Researcher: The target is the putative holo-[acyl-carrier-protein] synthase of Schizosaccharomyces pombe: MGLGIDILKISRISRLIQRSPEWEKNFLKKCLCENEIKKYNLIKSNSSLPRLSEQAKWLAVRWCVKEAVFKALQPNFRVYMSMMEYVRTPTGYPSVVIHDPRFPLSPVMVSVSHEEDLVVANALYLPSMPKT

The starting antibody Fv is: VH: EVQLVQSGAEVKKPGASVKVSCKASGYTFTDYYMHWVRQAPGQGLEWIGYIDPKGGETTYARKFQGRVTMTADTSTSTVYMELSSLRSEDTAVYYCARALHPAFWHFAYWGQGTLVTVSS VL: DVQVTQSPSSLSASVGDRVTITCRSSQSLSEEELFDLISWYLHKPGKAPQLLIYELILRASGVPDRFSGSGSGTDFTLTISSLQPEDFATYYCQQKSKGTYTFGQGTKVEIK

Modelled complex:
Amino acid sequence: MGLGIDILKISRISRLIQRSPEWEKNFLKKCLCENEIKKYNLIKSNSSLPRLSEQAKWLAVRWCVKEAVFKALQPNFRVYMSMMEYVRTPTGYPSVVIHDPRFPLSPVMVSVSHEEDLVVANALYLPSMPKT
Amino acid sequence: EVQLVQSGAEVKKPGASVKVSCKASGYTFTDYYMHWVRQAPGQGLEWIGYIDPKGGETTYARKFQGRVTMTADTSTSTVYMELSSLRSEDTAVYYCARALHPAFWHFAYWGQGTLVTVSS
Amino acid sequence: DVQVTQSPSSLSASVGDRVTITCRSSQSLSEEELFDLISWYLHKPGKAPQLLIYELILRASGVPDRFSGSGSGTDFTLTISSLQPEDFATYYCQQKSKGTYTFGQGTKVEIK
């Protein structure tokens, strides 16, 4: 059983992207899975969107939730953030898919909220429920 | 391998009901919603609804509210879709469909389809 | 409820042509919603539908690189960069909204 919480400022991410293209490239490789990198590249190419703030918010949400998941699993499992994909379930709730055979289903419940410059995420790891 | 196998074609009269089955294999039946989609001749795809086999909870498209009932039998890994008060416009091929992964909703796996013909 | 309008209803094209199919949502979508909510399917008579693109831009397993998805705001596109003989079919977009799953009307791609 494990609980993870993380909080970060969107403006911190904005500043890092703006000041260091090399940081952005390394962050994408380390933090995002392949599907998320493709999505991020579309966000960057859309000329009709606020470029930096929308890019930063999108990355901040993924970083924040993946940090929370990492902390929730850390006592029991070693999982890289690039294995994680932030998605929405059929009912519309946020979830994290882990692209690892140990986790055919998401091992965690997550919740993410943001207000203005802040993102907060939590993750709850519960061991397998008893079979009946 | 994931397989969705549906019951055979049906011929019904207006006002009757039809019950189509979809037997799932190759995965944990209760982990995935089962969706139903139909296509009338010369028409597009139309989503009918879904059932969560774990608890039997359902969501139906507004058009079908009151006429459709979906049930699941976990002992046989089978979902049923019953459509009542049939009309000629209910003549269609009916499909069951499942997402690629429980966290996704896009329909990656489909049954072979069941033709339901409503004629007087 | 959300409505999804697909255009054109049909088109005629030759092998090798670039084809673009458009869907429009009655709702403006945020970037998060765009990725969560949009899929594309191919359907041939007598066969089950086939998933082509999910989450706006992601190709399903086994789908060739000539298929691509994009979009912003209310408009979403499927592009076939060089049409092949096996691509003559009807194409559907699908939008998820509040637990419902709405298909566009379809676009029939026919050989010229």

How does it sit?

Modeller: VH lies against the target's Val87, Pro90, Val97 and Leu105. VL covers the helix bearing Lys39, Leu42 and Ile43, and forms salt bridges with Lys39, Arg62 and Arg88. Binder residues carry a VH or VL label, and the rest are the target's. Numbering is sequential along each chain. All structures and binding changes here are computational predictions, not observations.

Researcher: Would the Fv bind better or worse after VH Ala103Leu?

Modeller: Neither; predicted binding is similar. Alanine only grazes the target, while leucine rests against Val87, Ser95 and Val97. The added contact brings no clear benefit, so the starting design remains the current lead.

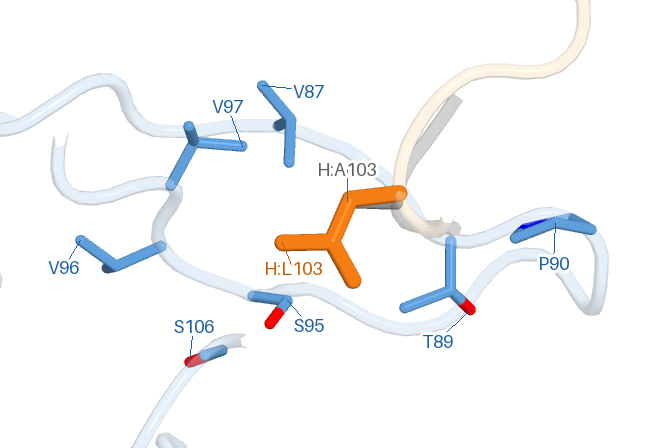
VH Ala103Leu near Val87, Ser95 and Val97, with the old side chain gray, the new one orange and target residues blue. Here and below, any dashes link polar atoms that lie close in one sampled model; the discussion ignores those that don't recur across predictions.

Researcher: Any binding penalty from VH Ala103Asp with VH Phe104Arg?

Modeller: None; it's a large predicted bonus. VH Asp103 fits against Thr89 and Ser95, hydrogen bonding to the serine as alanine's side chain cannot. VH 104 trades contact with Val87 for a salt bridge to Glu85, while VL Glu55 stops packing against Lys39. Polar partners seem to suit these strands, though neither substitution can take the credit alone. This mutant becomes the current lead.

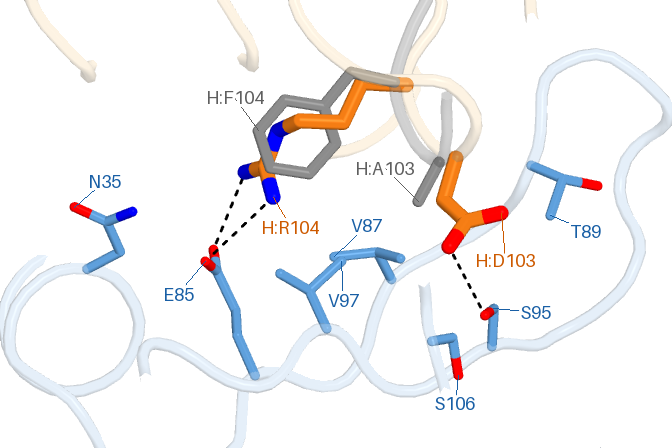
VH Ala103Asp and VH Phe104Arg near Glu85, Thr89 and Ser95.

Researcher: Does VH His101Leu tighten or loosen the modelled complex?

Modeller: It loosens it greatly. Histidine leans on Val97, whereas leucine finds no stable partner. VH Asp103 also loses its packing against Thr89 and Ser95, suggesting that histidine helps position the loop. A new salt bridge from VL Glu31 to Arg51 does not compensate.

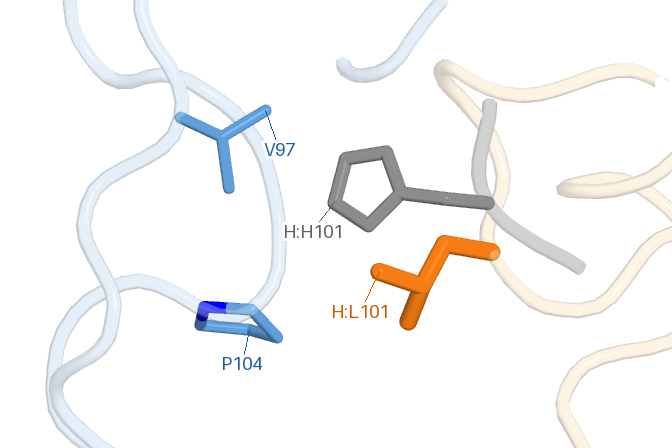
VH His101Leu near Val97 and Pro104.

Researcher: Do VL Glu31Arg and VL Ile57Asp together improve, impair or maintain binding?

Modeller: They are predicted to impair it severely. VL 31 lets go of Ile43, and VL 57 exchanges packing along Lys38 and Lys39 for a salt bridge to Lys38. The pose shifts, disturbing contacts at VH 101 and 103. Lost nonpolar contact with the helix may outweigh the new charge pair.

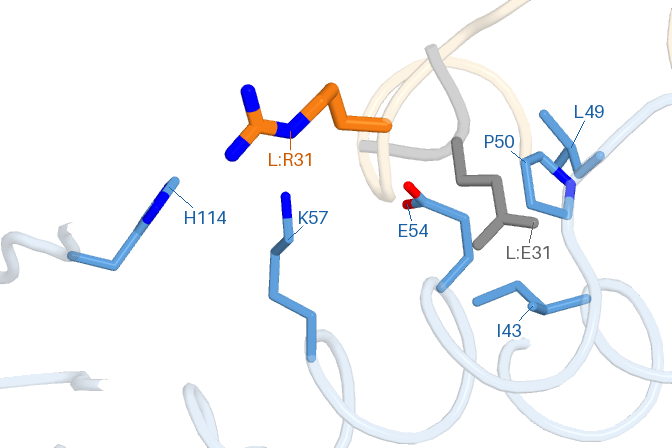
VL Glu31Arg near Ile43, Glu54 and Lys57.

Researcher: Gain, loss or no change from VL Leu56Tyr?

Modeller: A large predicted loss. Leucine only brushes Leu42, and with tyrosine the Fv cannot be placed reliably. The ring may not fit, but there are no dependable contacts to explain the result.

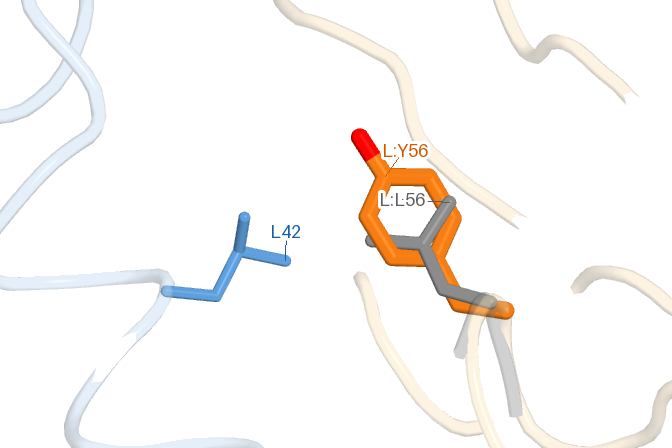
VL Leu56Tyr near Leu42.

Researcher: Is the interaction likely to be reinforced by VL Phe35Met with VL Tyr101Glu?

Modeller: No, it is expected to stay much as it is. Methionine covers Lys39, Leu42 and Ile43 as phenylalanine does, plausibly because both are large and hydrophobic. VL 101 gives up a marginal contact with Pro90. Packing of VL Glu31 on Ile43 and VL Asp36 on Arg88 also lapses. The current lead stands.

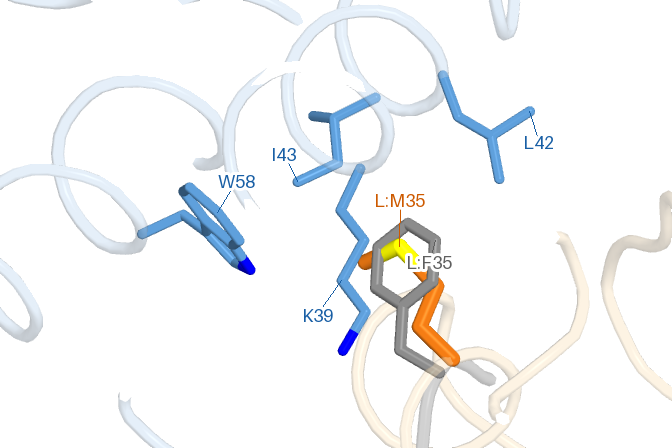
VL Phe35Met near Lys39, Leu42 and Ile43.

Researcher: Would binding be better or worse after VL Glu31Val with VL Phe35Asp?

Modeller: Worse, by the prediction. Valine keeps Ile43 and adds Leu49 and Trp58, but aspartate replaces the ring's broad helix contact with a salt bridge to Lys39. VL Glu32 also switches from Arg62 to Lys57. Losing the ring may be the cost, although the pair does not isolate it.

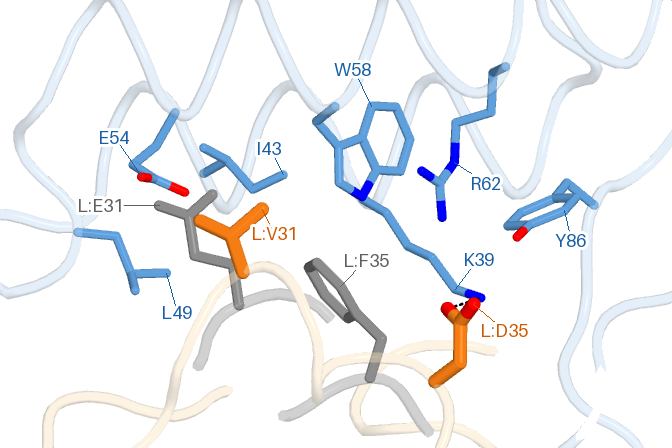
VL Glu31Val and VL Phe35Asp near Lys39, Ile43, Leu49 and Trp58.

Researcher: Any penalty from VH Tyr33Asn?

Modeller: None predicted, and no bonus either. Tyrosine lies against Pro90, while the shorter asparagine makes no lasting contact, and VL Glu31 leaves Ile43. The ring seems dispensable, perhaps because VH Trp105 and VL Lys96 also hold Pro90. The substitution is not kept.

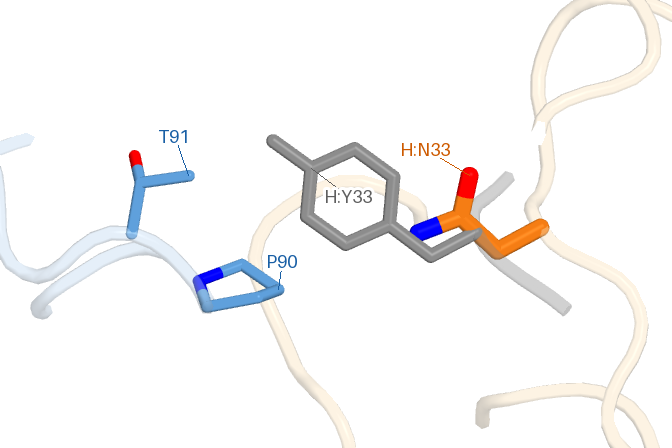
VH Tyr33Asn near Pro90 and Thr91.

Researcher: In the model, does VL Asp36Phe tighten or loosen the complex?

Modeller: It tightens the modelled complex. Aspartate forms a salt bridge with Arg88, whereas phenylalanine spreads across Tyr86, Val87 and Arg88. Covering this strand appears to be worth more than the charge pair, even with VL Glu31 slipping off Ile43. This mutant becomes the current lead.

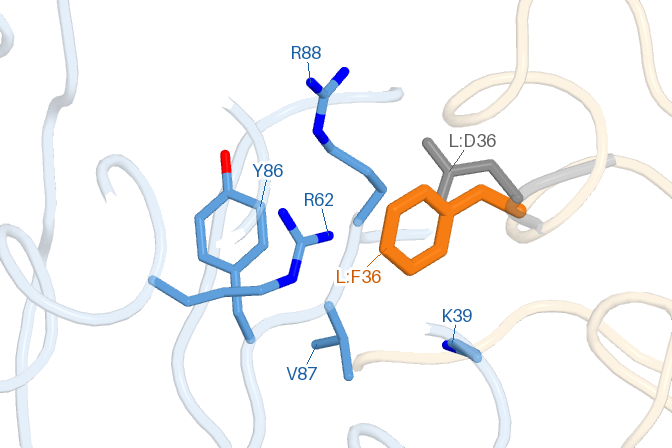
VL Asp36Phe near Tyr86, Val87 and Arg88.

Researcher: What is the estimate for VH Pro102Phe: improved, impaired or maintained binding?

Modeller: Impaired, in the prediction. Phenylalanine keeps proline's contact with Leu105 and reaches Lys131, but VH Asp103 loses Thr89 and VL Glu32 loses a hydrogen bond to Trp58. Proline's rigidity may help shape the loop.

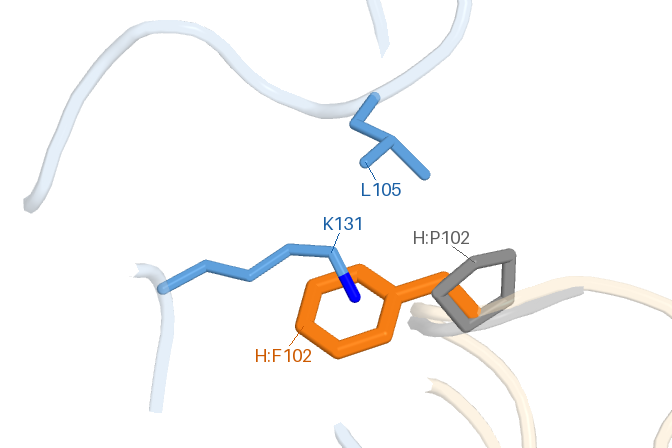
VH Pro102Phe near Leu105 and Lys131.

Researcher: Gain, loss or no change from VL Phe36Tyr?

Modeller: Essentially no computed change. The ring still covers Val87 and Arg88, while packing on Tyr86 gives way to hydrogen bonds with its backbone and with Arg62. Those bonds may only repay the cost of taking the hydroxyl out of water. Phenylalanine stays.

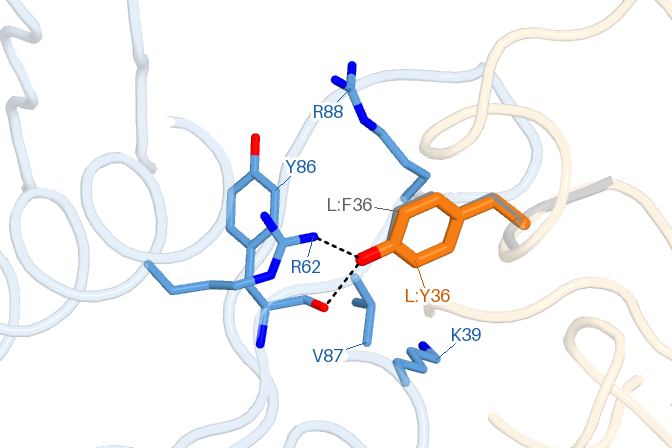
VL Phe36Tyr near Arg62, Tyr86, Val87 and Arg88.

Researcher: Is VL Glu31Leu likely to reinforce the interaction?

Modeller: Yes, reinforcement is predicted. In the current lead, glutamate hydrogen bonds to Asn46; leucine instead settles against Ile43. A nonpolar side chain probably suits this hydrophobic part of the helix better. The substitution is carried forward.

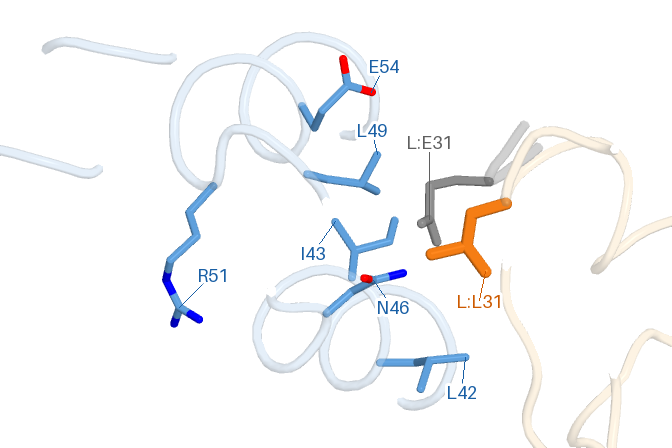
VL Glu31Leu near Ile43 and Asn46.

Researcher: Would the Fv bind better or worse after VH Gly55Ser?

Modeller: Neither; it is expected to be similar. Neither glycine nor serine engages the target steadily, which probably explains the indifference. The current lead is unchanged.

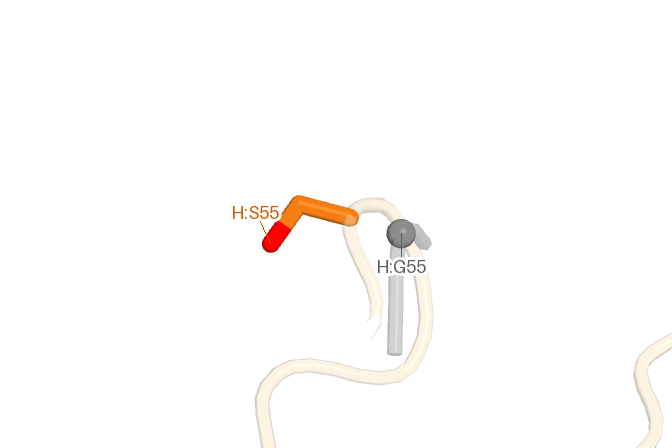
VH Gly55Ser, with no target residue close enough to draw.

Researcher: Any penalty from VH Pro102Phe, now alongside VL Leu31?

Modeller: Yes, a large predicted penalty. The ring retains Leu105 and adds Ser106, but VH Asp31 loses Leu105, and VH Asp103 trades Thr89 for Val97. In both backgrounds, replacing proline seems to unsettle its neighbours.

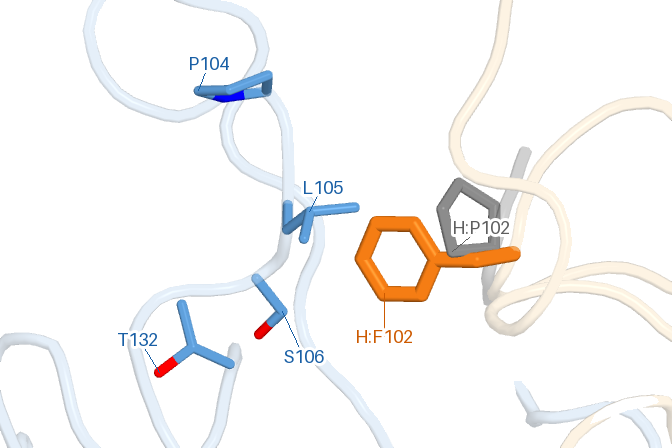
VH Pro102Phe near Pro104, Leu105 and Ser106.

Researcher: Do VH His101Ile and VL Phe35Thr together tighten or loosen the complex?

Modeller: They loosen it in the model. Isoleucine preserves the Val97 contact. VL Thr35 holds Lys39, adding a backbone hydrogen bond, but lacks phenylalanine's reach to Leu42 and Ile43. VH Asp103 again loses Thr89. Thinner coverage of the helix is a plausible cause, though either substitution could contribute.

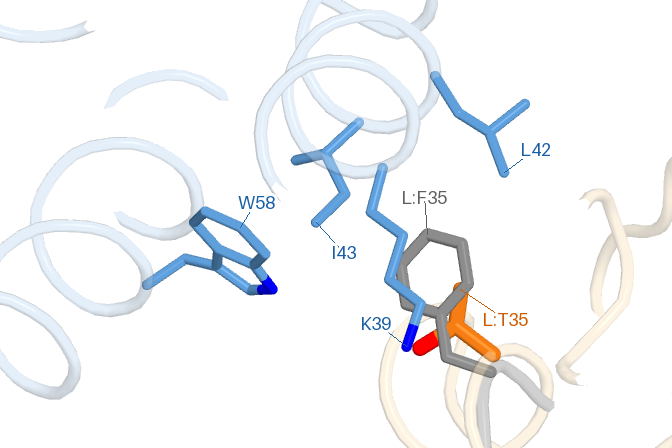
VL Phe35Thr near Lys39, Leu42 and Ile43.

Researcher: Does VH Asp103Arg with VL Phe35Leu improve, impair or maintain binding?

Modeller: It is expected to impair it. Arginine abandons aspartate's partners, Thr89 and Ser95, for Val97 and Ser106, hydrogen bonding to the latter's backbone. Leucine keeps Lys39 and Ile43 but misses Leu42, which VL Ile57 picks up. Arginine may be too long for its site or leucine too small; the effects cannot be separated.

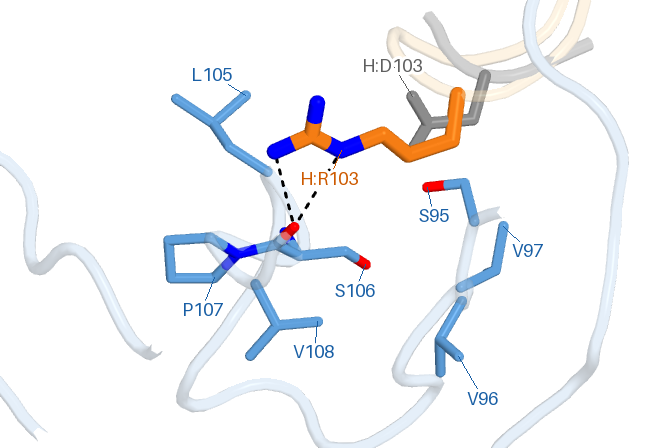
VH Asp103Arg near Ser95, Val97 and Ser106.

Researcher: Which design ranks best overall?

Modeller: The one combining VH Ala103Asp, VH Phe104Arg, VL Asp36Phe and VL Glu31Leu. It is predicted to bind far better than the start, with a confidently modelled interface. Its sequence is: VH: EVQLVQSGAEVKKPGASVKVSCKASGYTFTDYYMHWVRQAPGQGLEWIGYIDPKGGETTYARKFQGRVTMTADTSTSTVYMELSSLRSEDTAVYYCARALHPDRWHFAYWGQGTLVTVSS VL: DVQVTQSPSSLSASVGDRVTITCRSSQSLSLEELFFLISWYLHKPGKAPQLLIYELILRASGVPDRFSGSGSGTDFTLTISSLQPEDFATYYCQQKSKGTYTFGQGTKVEIK

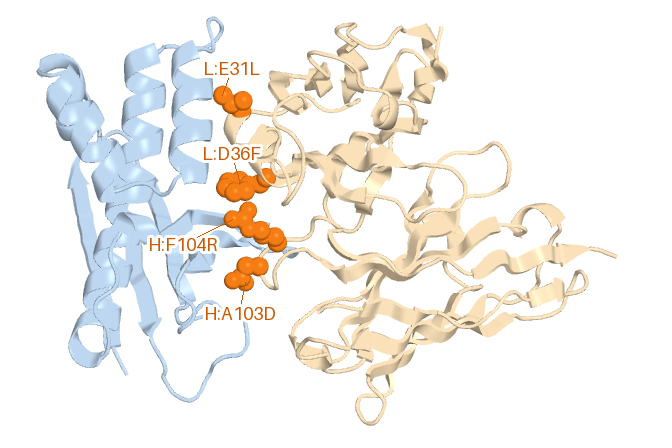
The final complex, with the target pale blue, the binder pale orange and side chains that differ from the start as orange spheres.

Researcher: What does this target want from a binder?

Modeller: On VH, the predictions favor polar partners for the strands: aspartate at VH 103 beside Thr89 and Ser95, and arginine at VH 104 facing Glu85, supported as a pair. They also favor keeping VH His101 against Val97 and VH Pro102 against Leu105.

On VL, they favor hydrophobic coverage: leucine at VL 31 on Ile43, phenylalanine or perhaps methionine at VL 35 across the helix, and an aromatic ring at VL 36 over Val87 and Arg88.

They disfavor leucine at VH 101, phenylalanine at VH 102 and tyrosine at VL 56. Paired substitutions also caution against smaller residues at VL 35, arginine at VH 103 or VL 31, and aspartate at VL 57. A new salt bridge or hydrogen bond does not by itself bring a predicted gain, especially when neighbouring packing is lost.